How do you grip a surface where acidic and basic side chains lie close together, and a short loop leaves its backbone open to hydrogen bonding? That was the problem posed by our target, a MarR-family transcriptional regulator from Betaproteobacteria.

The target's sequence: MSLFPPPEAAAIATGSGERFIDGYLAYLLAQASSRISHEFHREVNEAGLSVTEWRVLASLSGSAGESIGSLSQLALTKQPTLSKVVQRMEQEGLVSRTRVKADRRQTVVVLTPKGLRLTEGLRERALQHQAAVLQPFGADNARMLLGMLRELLTLHPPDLSADPGEEN

The starting minibinder, 73 residues long: PLPPLDKRAAVRKAYRYGQESPPGTSPEARRAGEALYRALNGENEEDDDLSDEQFERKARRLLERLEEALRRQ

Modelled complex:
Amino acid sequence: MSLFPPPEAAAIATGSGERFIDGYLAYLLAQASSRISHEFHREVNEAGLSVTEWRVLASLSGSAGESIGSLSQLALTKQPTLSKVVQRMEQEGLVSRTRVKADRRQTVVVLTPKGLRLTEGLRERALQHQAAVLQPFGADNARMLLGMLRELLTLHPPDLSADPGEEN
Amino acid sequence: PLPPLDKRAAVRKAYRYGQESPPGTSPEARRAGEALYRALNGENEEDDDLSDEQFERKARRLLERLEEALRRQ
Repeated sequence: MSLFPPPEAAAIATGSGERFIDGYLAYLLAQASSRISHEFHREVNEAGLSVTEWRVLASLSGSAGESIGSLSQLALTKQPTLSKVVQRMEQEGLVSRTRVKADRRQTVVVLTPKGLRLTEGLRERALQHQAAVLQPFGADNARMLLGMLRELLTLHPPDLSADPGEEN
Repeated sequence: PLPPLDKRAAVRKAYRYGQESPPGTSPEARRAGEALYRALNGENEEDDDLSDEQFERKARRLLERLEEALRRQ
């Protein structure tokens, strides 16, 4: 005997077929992100990159540098795991640490030329995949969607004391 | 002393046999590939406590398990 009612029974009871989570922003974002990202992970792994390594490289692409704390948030990976991954990537010469000219006490991670070459083709394919995902909405709606998502990130700044890997 | 682990090749092999599992992949190879894949993706929290040397030894053992399983099929 199932401990949970079947989904069809719950839908029949409401009469609309709508569940709370079907209109719940946080659920929709998590599911969309997971499904879209999963589609691309095959290409990441075929290029010989782990998903975590890809997230680090993608986060650094076009950046002047990111601290470990910033990378942890950007790559959705707990700091202990992220720090180990970055250390190993540095040993491979894919990334390096450098001091911020405006504040020499601050150290950031940057891509090396080798790291950039490793990601360059994959980055182009990621943009092509994104374009395919957004194509059904048309150009205007796609721009609006991306703009609204960026604004949501601005309105909900990260809590750098939290470990983002545990929430995912 | 052994050469450093080729992590790019290890990730590709772990994905191929542990995730895709082409026809003819034995259950042993699939399990070994999946274990290697999880380790290389940082999916095992206990690995965060390993030194770089300890982690490389673990990954190498997992890769050796996968390669042995592939030779048997």

Each variant made one or more swaps in the working design, the best binder up to that point. All structures and outcomes here were computed by a prediction model, not measured.

## Variant 1

Binding after Lys7 to Arg was predicted to be stronger. On the binder's first helix, lysine had only grazed the target, whereas arginine rested against the target's Arg88. Flat guanidinium groups can stack despite their like charges, which may explain the gain. The swap was kept.

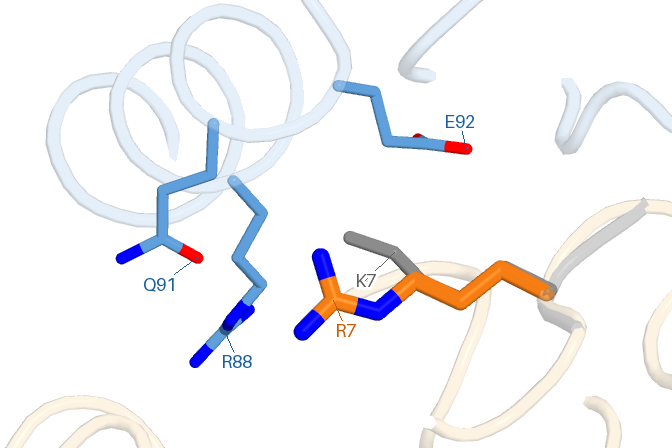
Lys7 to Arg, with the old side chain gray, the new one orange, and the target's Arg88, Gln91 and Glu92 blue. Throughout, dashed lines are the polar contacts of just the one model drawn; some don't hold up in repeat predictions, and the text doesn't count them.

## Variant 2

For Arg7 to Pro, Asp48 to Glu and Asp52 to Ser, the computed verdict was that binding worsened. Pro7 lay against the target's Glu92 instead of Arg88. Glu48, on the third helix, traded the target's Pro80 and Thr81 for Lys78 and Lys84. Ser52, on the fourth, still hydrogen-bonded to the target's Gln87 but lost Gln91. Any of these could have mattered, and none was kept.

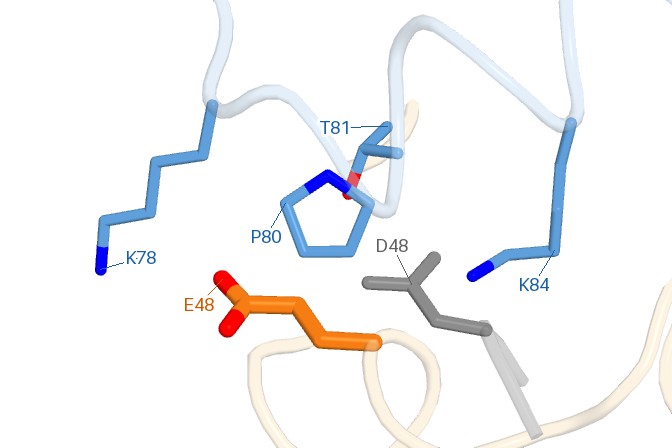
Asp48 to Glu, with the target's Lys78, Pro80, Thr81 and Lys84.

## Variant 3

With Glu20 to Pro, Asn41 to Asp and Asp48 to Ala, the modelled bond with the target was far stronger than in the working design. Pro20 removed a loop's negative charge near the target's Glu46. Ala48 gave up the target's Thr81 but stayed against Pro80.

Asp41, on the second helix, retained asparagine's hydrogen bonds to the target's Val51 and Thr52 and also bonded to Ser50. A target helix begins there, and its free backbone NH groups probably suit a carboxylate. The binder's Tyr37 gained contacts with the same stretch. No swap could take sole credit, and all three went forward.

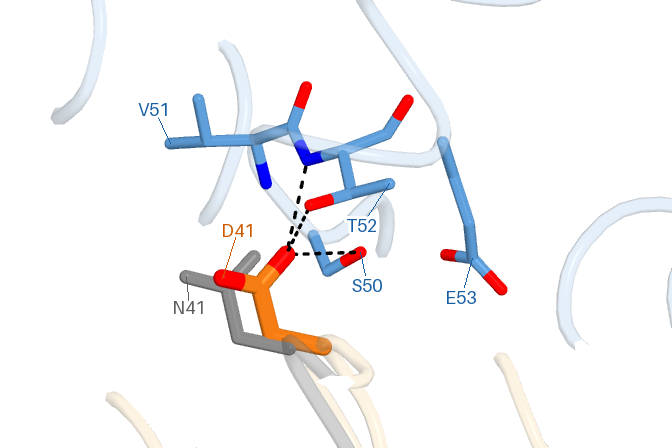
Asn41 to Asp, beside the target's Ser50, Val51, Thr52 and Glu53.

## Variant 4

Binding after Arg8 to Ala, Tyr15 to Leu and Glu45 to Met was predicted to be far weaker. No reliable arrangement of the complex emerged. Previously, Arg8 had formed salt bridges with the target's Glu53 and Glu92, and the binder's Glu45 with the target's Lys78, pairings that neutral side chains cannot make. Tyr15 had covered the target's Arg42, Asn45 and Glu46. The working design stood.

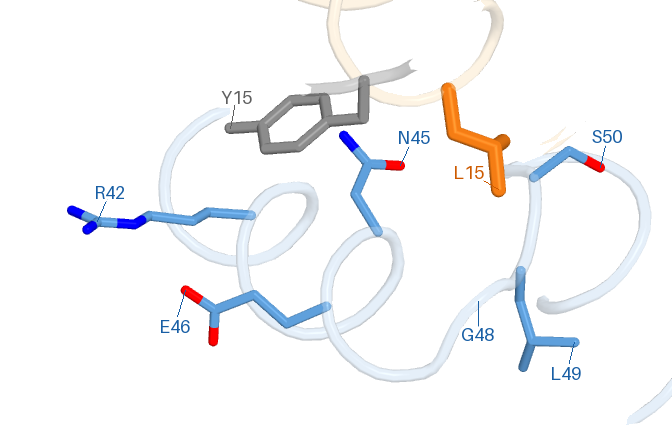
Tyr15 to Leu, with target residues including Arg42, Asn45 and Glu46.

## Variant 5

The predicted verdict on Arg12 to Lys was much worse binding, and the swap was dropped. From the first helix, arginine had lain along the target's Glu46, Ala47 and Gly48, hydrogen-bonding to the Ala47 backbone. Lysine preserved the charge, so arginine's reach or hydrogen-bonding geometry presumably mattered, though the variant's placement was too uncertain to tell.

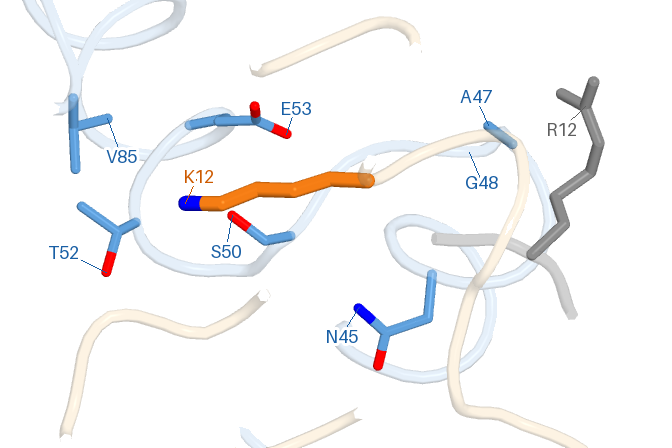
Lys12 replacing Arg, overlaid on the earlier design's pose, with target residues including Asn45, Ala47 and Gly48.

## Variant 6

In the variant with Val11 to Phe, Asp41 to Phe and Leu50 to Glu, computed binding was far weaker than in the working design. Val11 had nestled against the target's Gly48 and Leu49, and Leu50 had hydrogen-bonded through its backbone to the target's Lys84. Phenylalanine might crowd position 11 and could not replace aspartate's side-chain hydrogen bonds, but no dependable complex confirmed this. Nothing was retained.

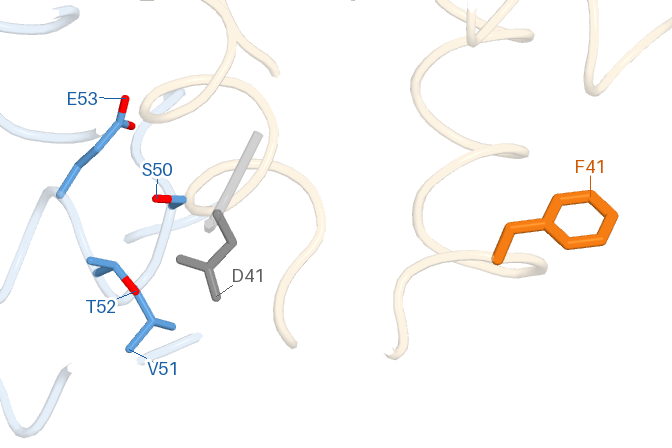
Asp41 to Phe, overlaid on the earlier design's pose, beside the target's Ser50 through Glu53.

## Variant 7

Binding after Gln19 to Phe, Ser21 to Gly and Pro27 to Asp was predicted to be stronger. The first two sat in a loop and the third in the second helix. None touched the target consistently, before or after, so contacts did not explain the gain. An effect on the binder's own shape was possible. All three joined the working design.

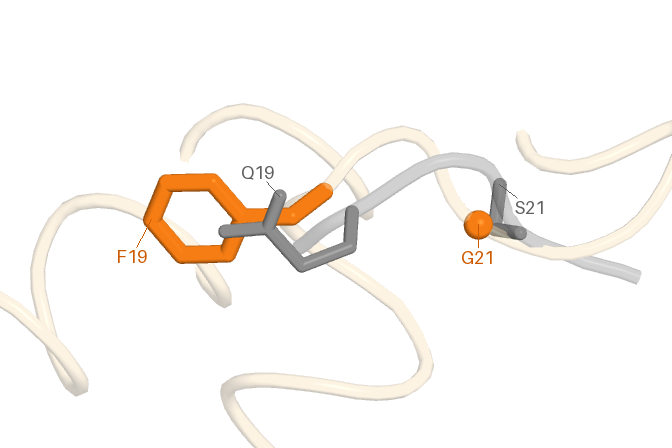
Gln19 to Phe and Ser21 to Gly, with no target residue near enough to draw.

## Variant 8

For Tyr15 to Phe, Glu45 to Ser and Leu50 to Met, the modelled verdict was that binding worsened sharply. Phe15 and Met50 preserved their predecessors' contacts, but Ser45, on the third helix, lost the salt bridge to the target's Lys78. The binder's Asp41 also lost some hydrogen bonding to the target's Val51 and Thr52. These polar losses were plausible causes, though no swap was isolated. The set was discarded.

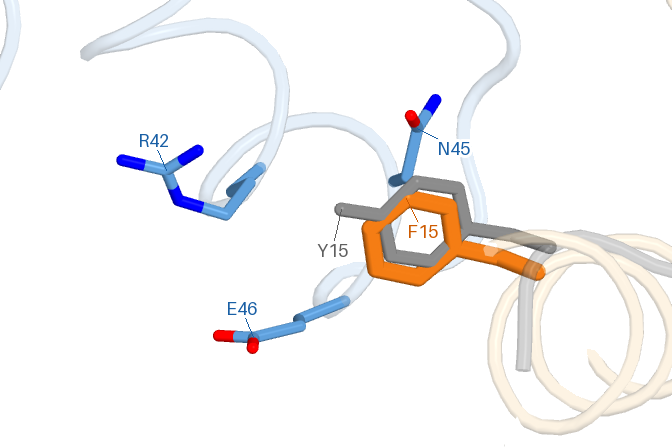
Tyr15 to Phe, with the target's Arg42, Asn45 and Glu46.

## Variant 9

In the Asp52 to Lys variant, the predicted bond with the target was weaker than in the working design. Aspartate had hydrogen-bonded to the target's Gln87 and Gln91, while lysine merely leaned on them. Those amides apparently preferred a short hydrogen-bond acceptor, and Asp52 stayed.

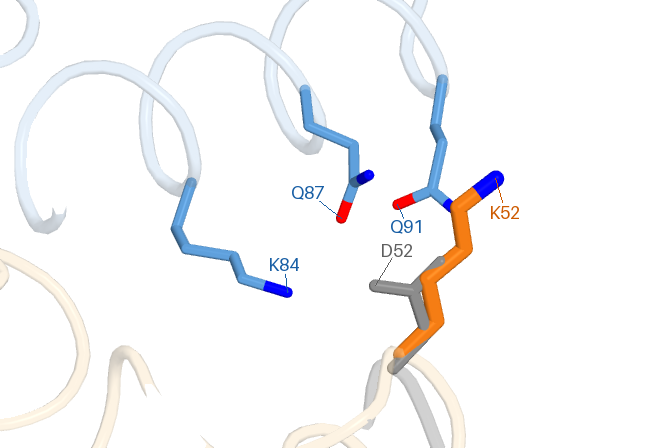
Asp52 to Lys, with the target's Lys84, Gln87 and Gln91.

## Variant 10

Binding after Arg8 to His, Val11 to Gly and Ala39 to Leu was computed to be far weaker. The binder could not be placed with confidence. Histidine, shorter and mostly neutral, probably sacrificed arginine's salt bridges, and glycine had no side chain to offer the target's Gly48 and Leu49. Ala39 had only brushed the target's Arg88. These swaps were left behind.

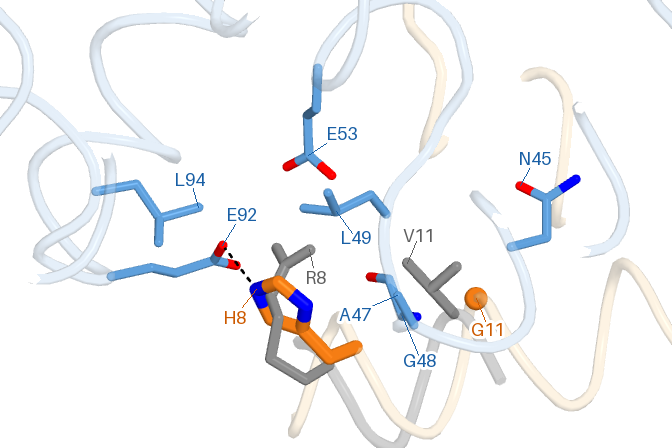
Arg8 to His and Val11 to Gly, with target residues including Gly48, Leu49, Glu53 and Glu92.

## Variant 11

The computed verdict on Leu40 to Gln, Asp41 to Tyr and Gly42 to His was much worse binding. Around the end of the binder's second helix, Leu40 and Gly42 had made only glancing contact, whereas Asp41 had bonded to the target's Ser50, Val51 and Thr52. Losing that carboxylate was a natural suspect, but there was no trustworthy complex to inspect. The working design was unchanged.

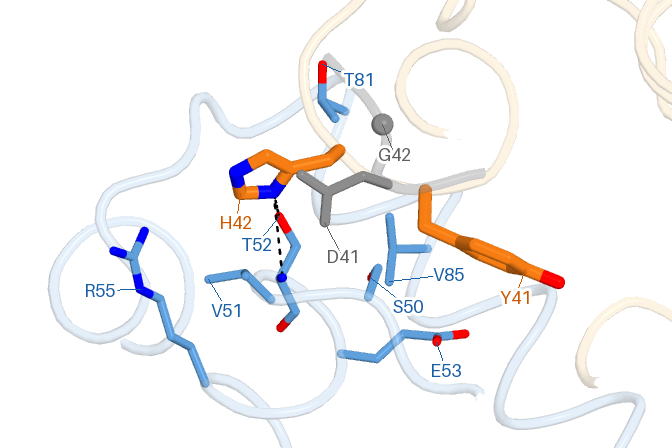
Asp41 to Tyr and Gly42 to His, with target residues including Ser50, Thr52, Thr81 and Val85.

## Variant 12

With Arg7 to His, Ala39 to Trp and Asp52 to Ile, the expected hold on the target was far weaker than in the working design. His7 left the target's Arg88 and hydrogen-bonded to Glu53, while Trp39 found no lasting partner. Ile52 touched the target's Gln87 and Gln91 without hydrogen bonds, and the binder's Ala48 slipped off the target's Pro80. Contacts gained elsewhere evidently did not compensate, and nothing went forward.

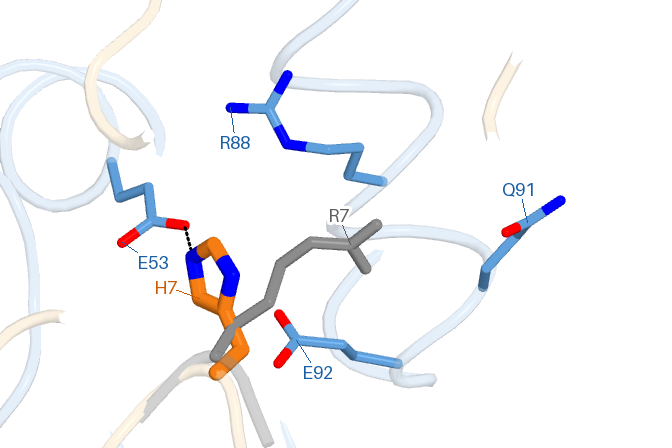
Arg7 to His, with the target's Glu53, Arg88, Gln91 and Glu92.

## Variant 13

Binding after Val11 to Phe, Asp41 to Phe and Glu45 to Asp was predicted to be far weaker. As in variant 6, no convincing complex emerged, casting suspicion on the shared phenylalanines, which perhaps crowded the target's Gly48 through Thr52. Aspartate also shortened the reach toward the target's Lys78. All were dropped.

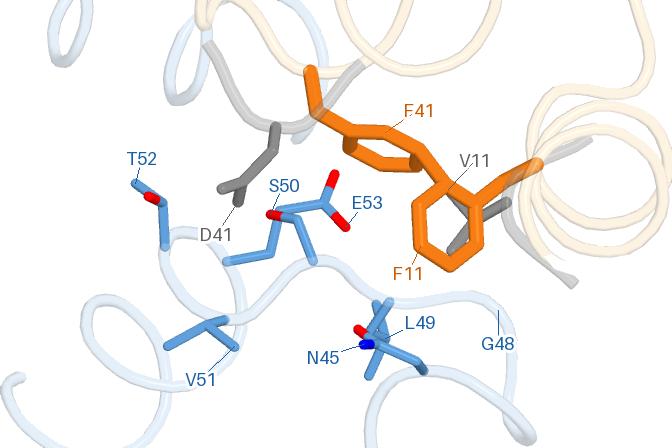
Asp41 to Phe and Val11 to Phe, with target residues including Gly48 through Glu53.

## Variant 14

For Arg7 to Val, Asp41 to Asn and Glu45 to Asp, the predicted verdict was that binding worsened. Val7 still touched the target's Glu92 but lost Arg88. Asn41 preserved aspartate's hydrogen bonds without its charge, and Asp45 kept the salt bridge to the target's Lys78 but no longer lay against it. Lost packing or charge might have been responsible. The working design remained.

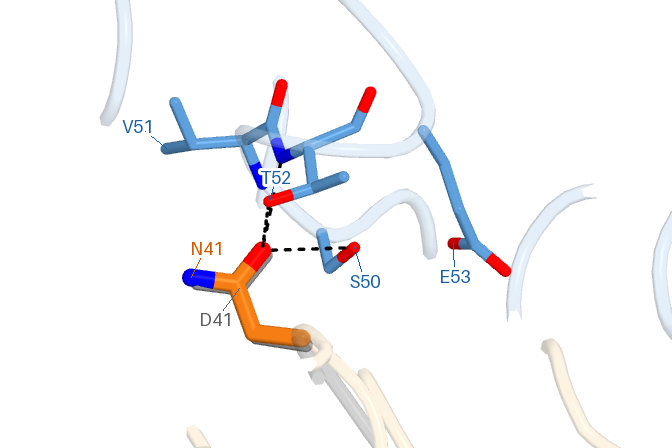
Asp41 to Asn, beside the target's Ser50, Val51, Thr52 and Glu53.

## Variant 15

In the Arg8 to Ser variant, modelled binding was far weaker than in the working design. Serine lost the salt bridges to the target's Glu53 and Glu92 and the hydrogen bond to its Gly48 backbone. The binder's Arg7 picked up a salt bridge to Glu92, apparently too little to compensate. This lone swap, also discarded, suggested that position 8 needed a long, positive side chain.

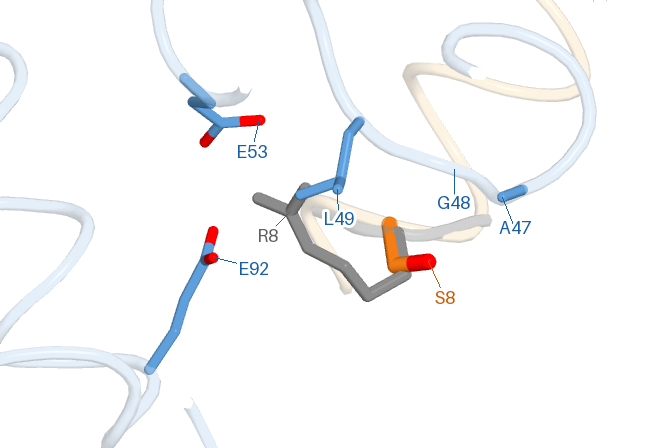
Arg8 to Ser, with the target's Ala47, Gly48, Leu49, Glu53 and Glu92.

## What the predictions favored

The best design was variant 7, predicted to bind far better than the start. It carried Arg7, Phe19, Pro20, Gly21, Asp27, Asp41 and Ala48 as its new residues.

Its sequence: PLPPLDRRAAVRKAYRYGFPGPPGTSDEARRAGEALYRALDGENEEDADLSDEQFERKARRLLERLEEALRRQ

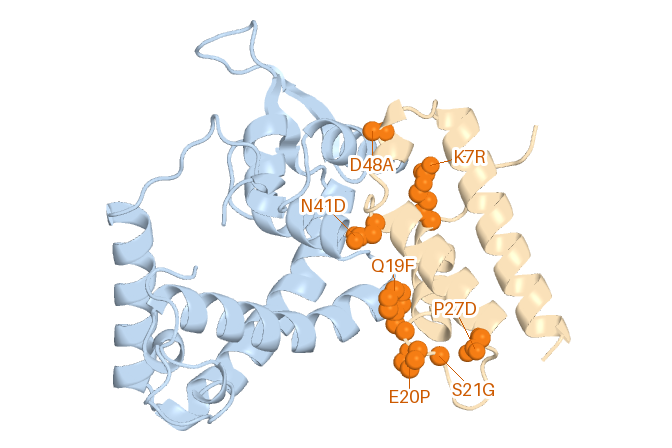
The final complex, with the target pale blue, the binder pale orange, and side chains that differ from the start as orange spheres.

So what did this target want? On the binder's first helix, the predictions favored arginines: at position 7 against the target's Arg88, at 8 for its Glu53 and Glu92, and at 12 for its Ala47 backbone. Elsewhere they favored acids: aspartate at 41 for the target's Ser50 through Thr52, glutamate at 45 for its Lys78, and aspartate at 52 for its Gln87 and Gln91. The binder's compact Val11 and Ala48 and aromatic Tyr15, Tyr37 and Phe55 supplied packing, though none was tested alone.

The predictions argued against shortening those arginines, even to lysine, and against reversing the charge at 52. Less directly, because those swaps came in groups, they also disfavored bulky rings at 11 and 41 and neutral side chains at 45.